# Ranking nanobody variants against a bacterial ABM domain protein

The target was a bacterial ABM domain-containing protein, and the site was a patch where a helix, the loop after it and a strand run side by side. The binder was a nanobody (VHH).

Target sequence: MITVLASITVKDGSMEEFLRIFKENVSAVLAEEGCIEYYPAIDTRTDLPPQIYQENTVTIIEKWQSLAALKAHLATAHMLAYKEATASMLETLSLKILENA

Starting nanobody: QVQLVETGGGLVQPGGSLRLSCTASGFTFSDAAMRWVRQAPGKGLEWLSGIGDDGAYTTYADSVKGRFTISRDNAKNTLYLQMNSLQPDDTAVYFCAAKEVEWDSSYLSARGKEYWGQGTQVTVSS

Folding the sequences together gives this model.
């Protein structure tokens, strides 16, 4: 099982449109073979001192049955279309690909 | 509260066809990705097909591609599997499954909830 945390910072003012496009794609991703979890999250303010809070940032929380499933996912037509539709909205992207400890 | 009910299974001769239905209640069907999965006797679960919430995206396992067609009718809260050219190796219990995503809660509750039906028996035998 593979866990993915994708941190996406969008340009100021783009969050609403980015999330709209992202959400339109989620059901296709959830229908893929090997997709266990796939959803966006945003930071919420707390009073917990260790917290890092990032504006304009979406964390995509994903679980895939295997690395092969994750690679197939990235090659699907709906993922390629999503990347093209959102490309102008992005400032940064970082990816953590994790396995159980 | 959530219920997925498969119907349309039965006995069919090799080369025959069946149409399975899966009727959903207790969640927003039009917001869920849907899947068909089967379990042959003495075997594990085999994923067969998936369909996105609006029906535009479909995908199939190689073992059924070209013979099976997944579809959905969101007005009737029903998922379908049209199975053609059935062979003895297609004998199994067929399950529908749903992955629902809640968009109206905070994203803390947006993880997909998964629901399963009880299954319907399909037997392909001469």
């Amino acid at each position: 099982m593979i866990t993915v945390l994708a941190s996406i910072t969008v340009k100021d003012g783009s969050m609403e449109e980015f999330l709209r496009i992202f959400k339109e794609n989620v059901s296709a991703v959830l229908a893929e073979e090997g997709c266990i979890e796939y959803y966006p999250a945003i930071d919420t303010r707390t009073d917990l001192p260790p917290q890092i809070y990032q504006e304009n940032t979406v964390t995509i929380i994903e679980k895939w049955q295997s690395l092969a499933a994750l690679k197939a996912h990235l090659a699907t037509a709906h993922m390629l279309a999503y990347k093209e539709a959102t490309a102008s909205m992005l400032e940064t992207l970082s990816l953590k690909i994790l396995e159980n400890a | 509260q959530v219920q997925l009910v498969e119907t349309g299974g039965g006995l069919v001769q090799p080369g025959g066809s069946l149409r399975l239905s899966c009727t959903a209640s207790g969640f927003t069907f039009s917001d869920a990705a849907m899947r068909w999965v089967r379990q042959a006797p003495g075997k594990g679960l085999e994923w067969l097909s998936g369909i996105g919430d609006d029906g535009a995206y479909t995908t199939y396992a190689d073992s059924v591609k070209g013979r099976f067609t997944i579809s959905r009718d969101n007005a009737k809260n029903t998922l379908y599997l049209q199975m053609n050219s059935l062979q003895p190796d297609d004998t199994a219990v067929y399950f529908c499954a749903a992955k629902e995503v809640e968009w109206d809660s905070s994203y803390l509750s947006a993880r997909g909830k998964e629901y399963w039906g009880q299954g319907t028996q399909v037997t392909v035998s001469s």

Residues are numbered sequentially along each chain, not by an antibody scheme. Every structure and every effect on binding here was computed, and none was measured.

The site ran mainly from target Lys23 to Ala31 on the helix, through Glu32, Glu33 and Cys35 in the loop, and from Ile36 to Pro40 on the strand. In the starting model, binder Ala33 in CDR1 and Asp53 and Tyr57 in CDR2 lay against the helix, while Arg35 and framework Trp47 reached the loop. CDR3 spanned helix and strand through Lys99, Trp103, Ala110 and Arg111.

## Round 1: G50K

The CDR2 replacement G50K ranked far worse than the starting design. Gly50 had only grazed target Ala31, and with lysine there the nanobody could not be placed reliably. Probably a long, charged side chain had no room so close to the helix.

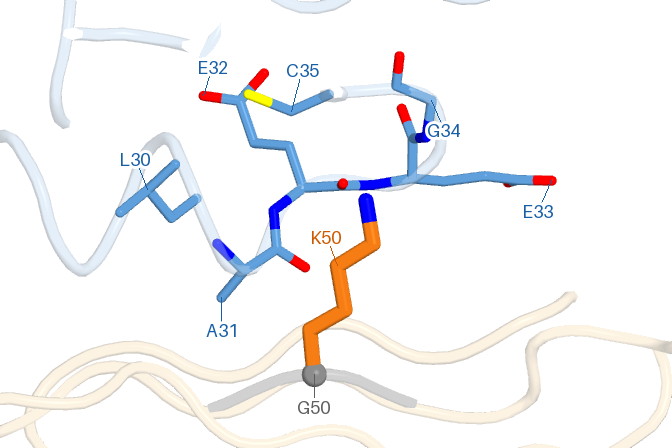
G50K, with the variant laid onto the earlier pose, showing the old residue in gray, the new one in orange and target Leu30 through Cys35 in blue. Throughout, dashed lines are the polar contacts of just the one model drawn; the text counts only contacts that most of the models share.

## Round 2: G52S

G52S, also in CDR2, was predicted to improve binding and became the current lead. Glycine had made marginal contact with target Ser27, Ala28 and Ala31, whereas serine packed against Ser27 and Ala28, plausibly filling a small gap. The salt bridge from binder Arg111 to target Glu37 disappeared, which suggested it was dispensable.

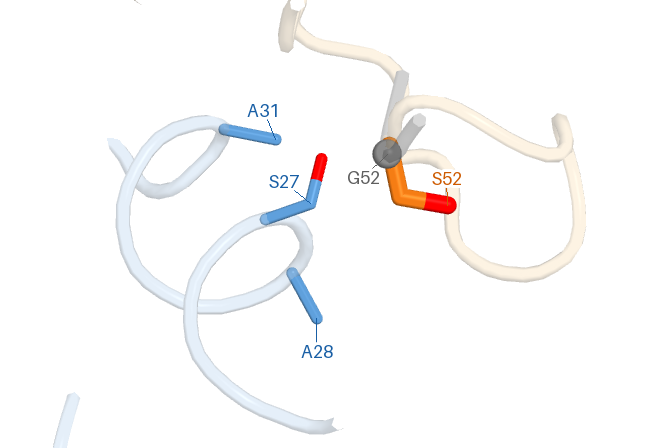
G52S beside target Ser27, Ala28 and Ala31.

## Round 3: K99N

With K99N in CDR3, the design was expected to be a much weaker binder. Lys99 had rested on target Leu30 and hydrogen-bonded to the backbone of Ile36. The variant gave no dependable pose, but asparagine was presumably too short to do both jobs, and lysine stayed.

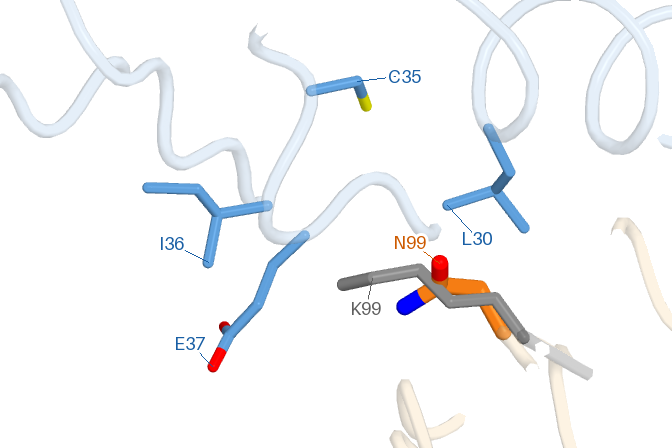
K99N near target Leu30, Cys35, Ile36 and Glu37.

## Round 4: E100W/Y107G

The CDR3 pair E100W/Y107G ranked better, and both replacements were carried forward. Glu100 had no stable target contact, and Trp100 only brushed target Leu30. Tyr107 had skimmed target Ala41 and Ile42, while Gly107 formed a backbone hydrogen bond to target Lys23. Binder Leu108 also settled onto target Ile42. This round alone could not assign the gain to either replacement.

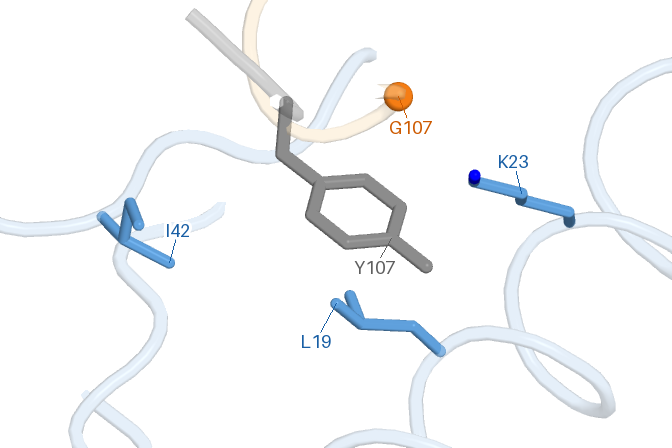
Y107G with target Leu19, Lys23 and Ile42.

## Round 5: S52V

S52V was predicted to be strongly deleterious and was dropped. Serine had fitted against target Ser27 and Ala28, but valine left the complex without a credible arrangement. Valine branches right next to the backbone, which may have been too bulky for this close approach.

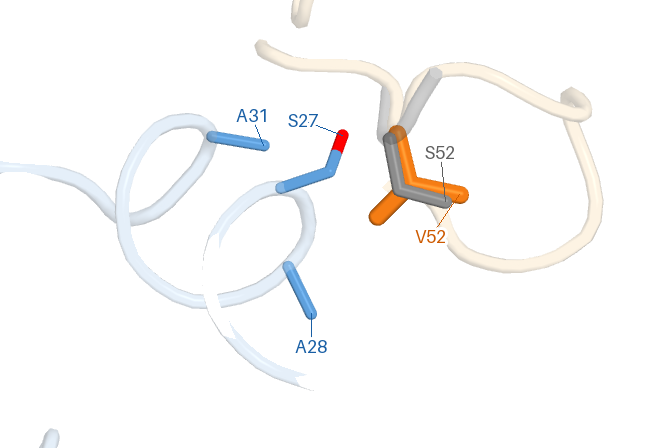
S52V facing target Ser27, Ala28 and Ala31.

## Round 6: S109H

S109H in CDR3 was predicted to be neutral, so the current lead stood. Neither serine nor histidine held a lasting contact with the target, consistent with a position outside the working interface.

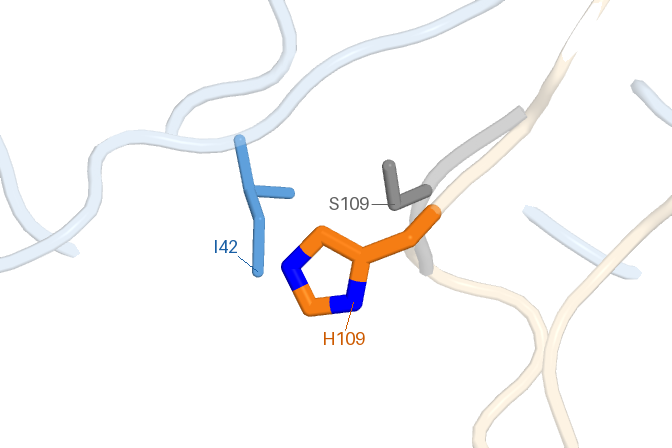
S109H shown with target Ile42.

## Round 7: S52I

The S52I variant was far inferior by the score. The packing of Ser52 on target Ser27 and Ala28 gave way to an uncertain pose. Isoleucine is branched like valine and larger still, so crowding was again a likely cause.

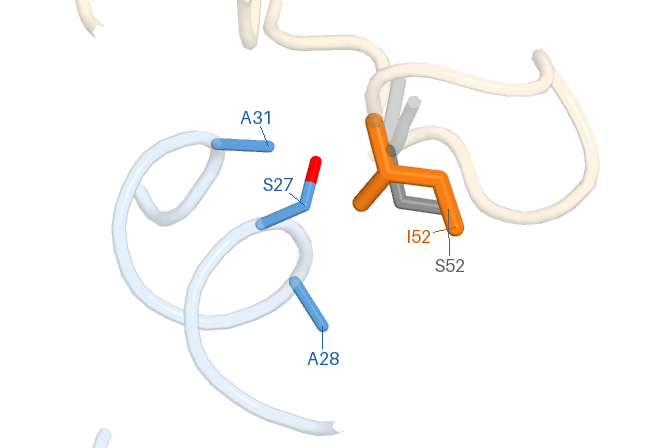
S52I next to target Ser27, Ala28 and Ala31.

## Round 8: S52T

S52T was predicted to impair binding severely. Threonine keeps the hydroxyl of serine and adds only a methyl group, yet the fit against target Ser27 and Ala28 could no longer be modelled with confidence. That pointed to size or branching, more than lost polarity, as the trouble shared with valine and isoleucine. Ser52 was retained.

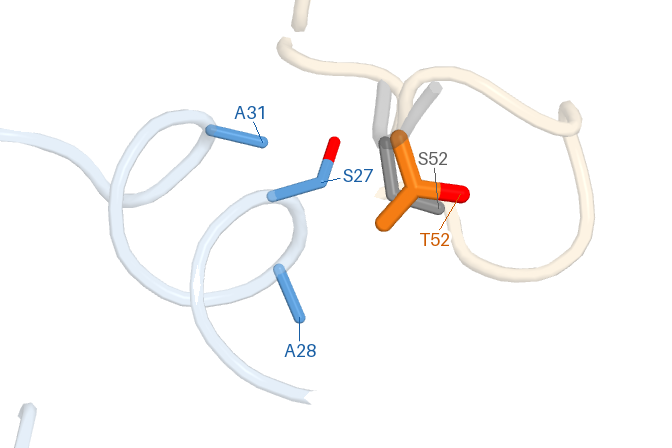
S52T alongside target Ser27, Ala28 and Ala31.

## Round 9: G107Y

Restoring tyrosine with G107Y ranked about the same, and the current lead kept glycine. The backbone hydrogen bond to target Lys23 was exchanged for packing on Leu19 and Lys23, and binder Trp103 gained contact with target Val26.

Because this variant still carried Trp100, it separated the two replacements of round 4 and implied that E100W supplied most of that gain. The faint contact of Trp100 with target Leu30 did not explain why.

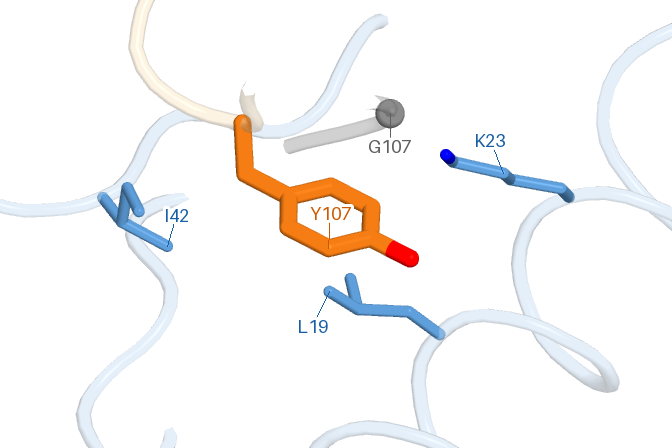
G107Y with target Leu19, Lys23 and Ile42, the old binder laid onto the new pose.

## Round 10: I51Y

I51Y in CDR2 ranked worse and was not kept. Both side chains barely reached target Ala31, and binder Ala110 even gained packing on target Pro40, so the contacts did not account for the loss. This position usually faces into the nanobody fold, where tyrosine might have disturbed the support for CDR2.

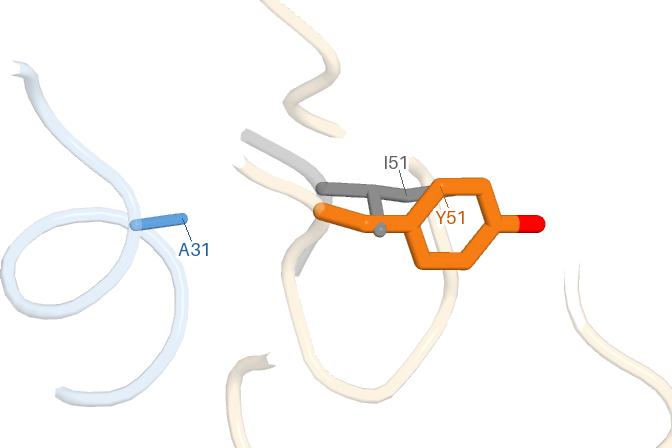
I51Y near target Ala31.

## Round 11: K99N

K99N, now on the lead carrying Trp100 and Gly107, was again predicted to impair binding, though less drastically than before. Asn99 still packed on target Leu30 but lacked the hydrogen bond to the Ile36 backbone. This supported the idea that lysine mattered for its reach, delivering a donor to the target's main chain. Lys99 remained.

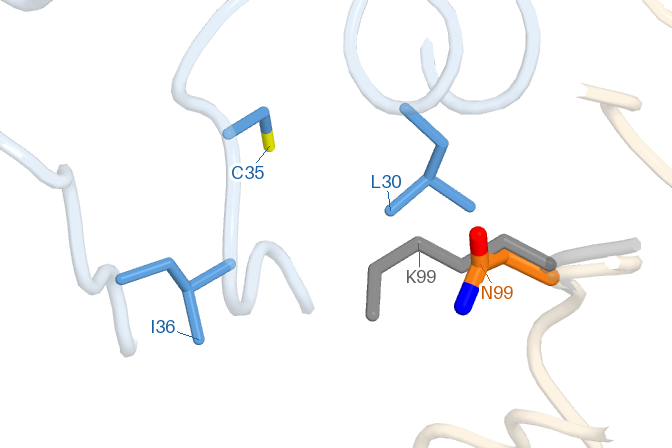
K99N beside target Leu30, Cys35 and Ile36.

## Round 12: G50A/V101T

G50A/V101T was inferior by the score, and neither replacement was kept. In CDR2, Ala50 packed on target Ala31, which glycine had hardly touched. Binder Ala33 lost its contact with that residue, while binder Thr59 gained a hydrogen bond to its backbone.

In CDR3, the packing of Val101 on target Tyr39 became glancing contacts between Thr101 and target Val26, Leu30, Tyr38 and Tyr39, and binder Ala110 picked up target Pro40. Either crowding at position 50 or a hydroxyl in a nonpolar patch could have been responsible.

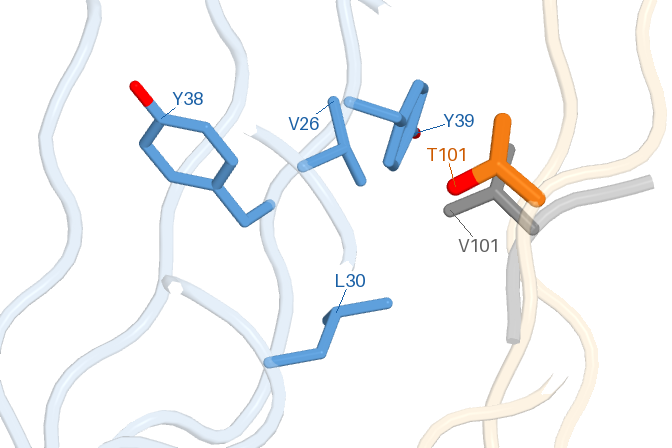
V101T among target Val26, Leu30, Tyr38 and Tyr39.

## Round 13: A110I

A110I in CDR3 left the ranking essentially unchanged, and alanine stayed. Ala110 had leaned on target Tyr39, whereas isoleucine found no consistent partner. The extra hydrophobic bulk added no packing, and the alanine contact apparently counted for little.

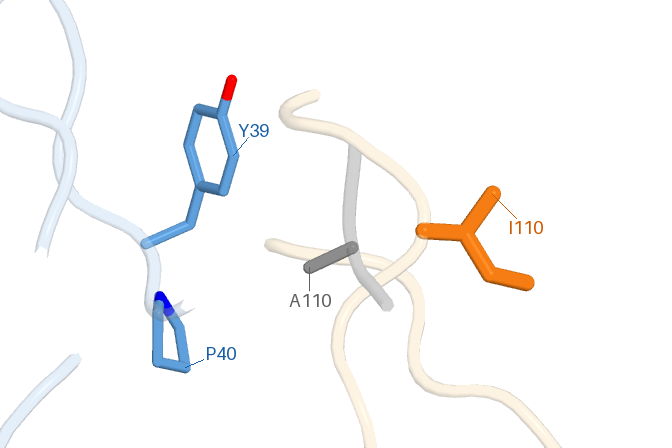
A110I with target Tyr39 and Pro40.

## Round 14: G112L

G112L in CDR3 was predicted to be beneficial and joined the current lead. Glycine had made no persistent contact, but leucine packed on target Leu30 and Glu37, bridging helix and strand. Binder Lys99 added a hydrogen bond to the backbone of target Cys35, while binder Arg35 lost its bonds to the backbones of target Leu30 and Cys35. The new packing and the extra lysine bond seemed to outweigh those losses.

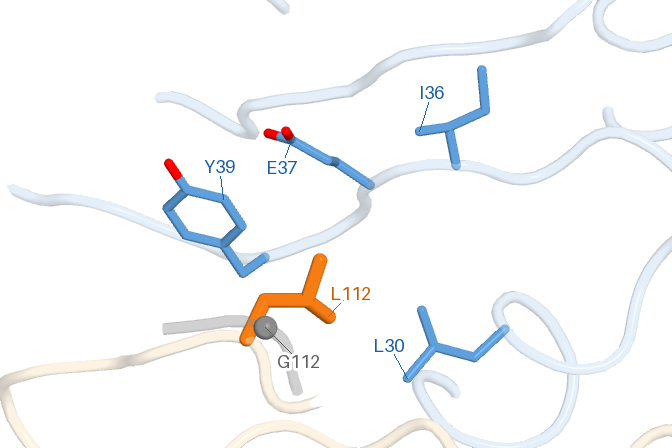
G112L near target Leu30, Ile36, Glu37 and Tyr39.

## Round 15: S109H

Repeated on the Leu112 lead, S109H again ranked about level and was not adopted. Histidine now brushed target Ile42, where serine had no steady contact, and binder Val101 and Ala110 both lost their packing on target Tyr39. Individual contacts with that ring could evidently shift at little predicted cost.

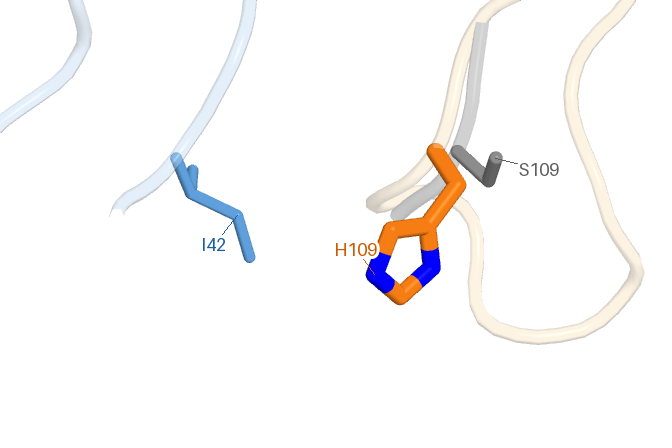
S109H beside target Ile42.

## Round 16: S52T

On the Leu112 lead, S52T once more ranked far worse, and serine stayed. This time there was a pose to inspect. Thr52 packed on target Ser27 and Ala28 as serine had, but binder Tyr57 lost its contacts with target Ala28, Ala31 and Glu32. The added methyl may have wedged CDR2 away from the helix, with the cost falling on a neighbour.

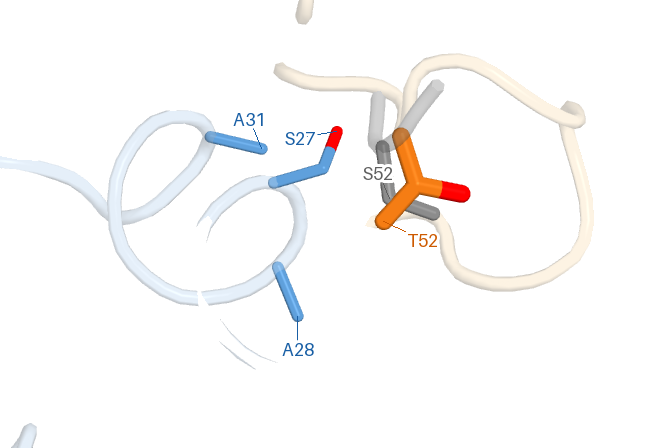
S52T against target Ser27, Ala28 and Ala31.

## Round 17: V101M

The V101M variant was expected to be a weaker binder and was set aside. Valine had packed on target Val26 and Tyr39. Methionine kept Tyr39 but traded Val26 for Leu30, and binder Ala110 lost its contact with target Tyr39. Since that last contact had been lost harmlessly before, the likelier cause was a long, flexible side chain fitting less well than compact valine.

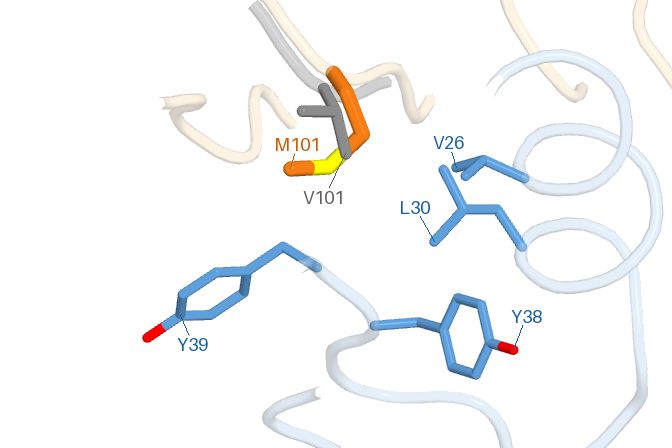
V101M among target Val26, Leu30, Tyr38 and Tyr39.

## The final design: G52S/E100W/Y107G/G112L

The best design overall was the lead from round 14. It ranked far better than the start, and its interface was predicted with confidence.

Final sequence: QVQLVETGGGLVQPGGSLRLSCTASGFTFSDAAMRWVRQAPGKGLEWLSGISDDGAYTTYADSVKGRFTISRDNAKNTLYLQMNSLQPDDTAVYFCAAKWVEWDSSGLSARLKEYWGQGTQVTVSS

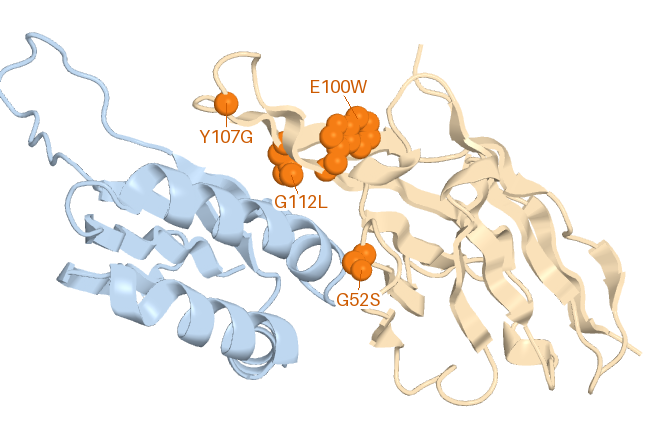
The whole final complex, with the target in pale blue, the binder in pale orange and the side chains that differ from the start as orange spheres.

## What this target wants from a binder

Along the target helix, the predictions favored a close fit by small residues. Serine was preferred at binder position 52, opposite target Ser27 and Ala28. Binder Ala33, Asp53 and Tyr57 completed that face, with Trp47 on target Glu33, although none of these four was varied.

Between helix and strand, the predictions favored a long hydrogen-bond donor, Lys99, reaching the backbone of target Cys35 and Ile36. Around it sat nonpolar side chains: compact Val101 on target Val26 and Tyr39, Leu112 on target Leu30 and Glu37, and the unvaried Trp103 on target Lys23 and Pro40. Tryptophan appeared preferable to glutamate at binder position 100, while positions 107, 109 and 110 tolerated the alternatives tried.

By these predictions, the binder replacements to avoid were valine, isoleucine or threonine at 52, lysine at 50, tyrosine at 51, asparagine at 99, methionine at 101 and the G50A/V101T pair. Added bulk was favored where CDR3 seemed to have space to fill, and was most costly where CDR2 already lay tight against the helix.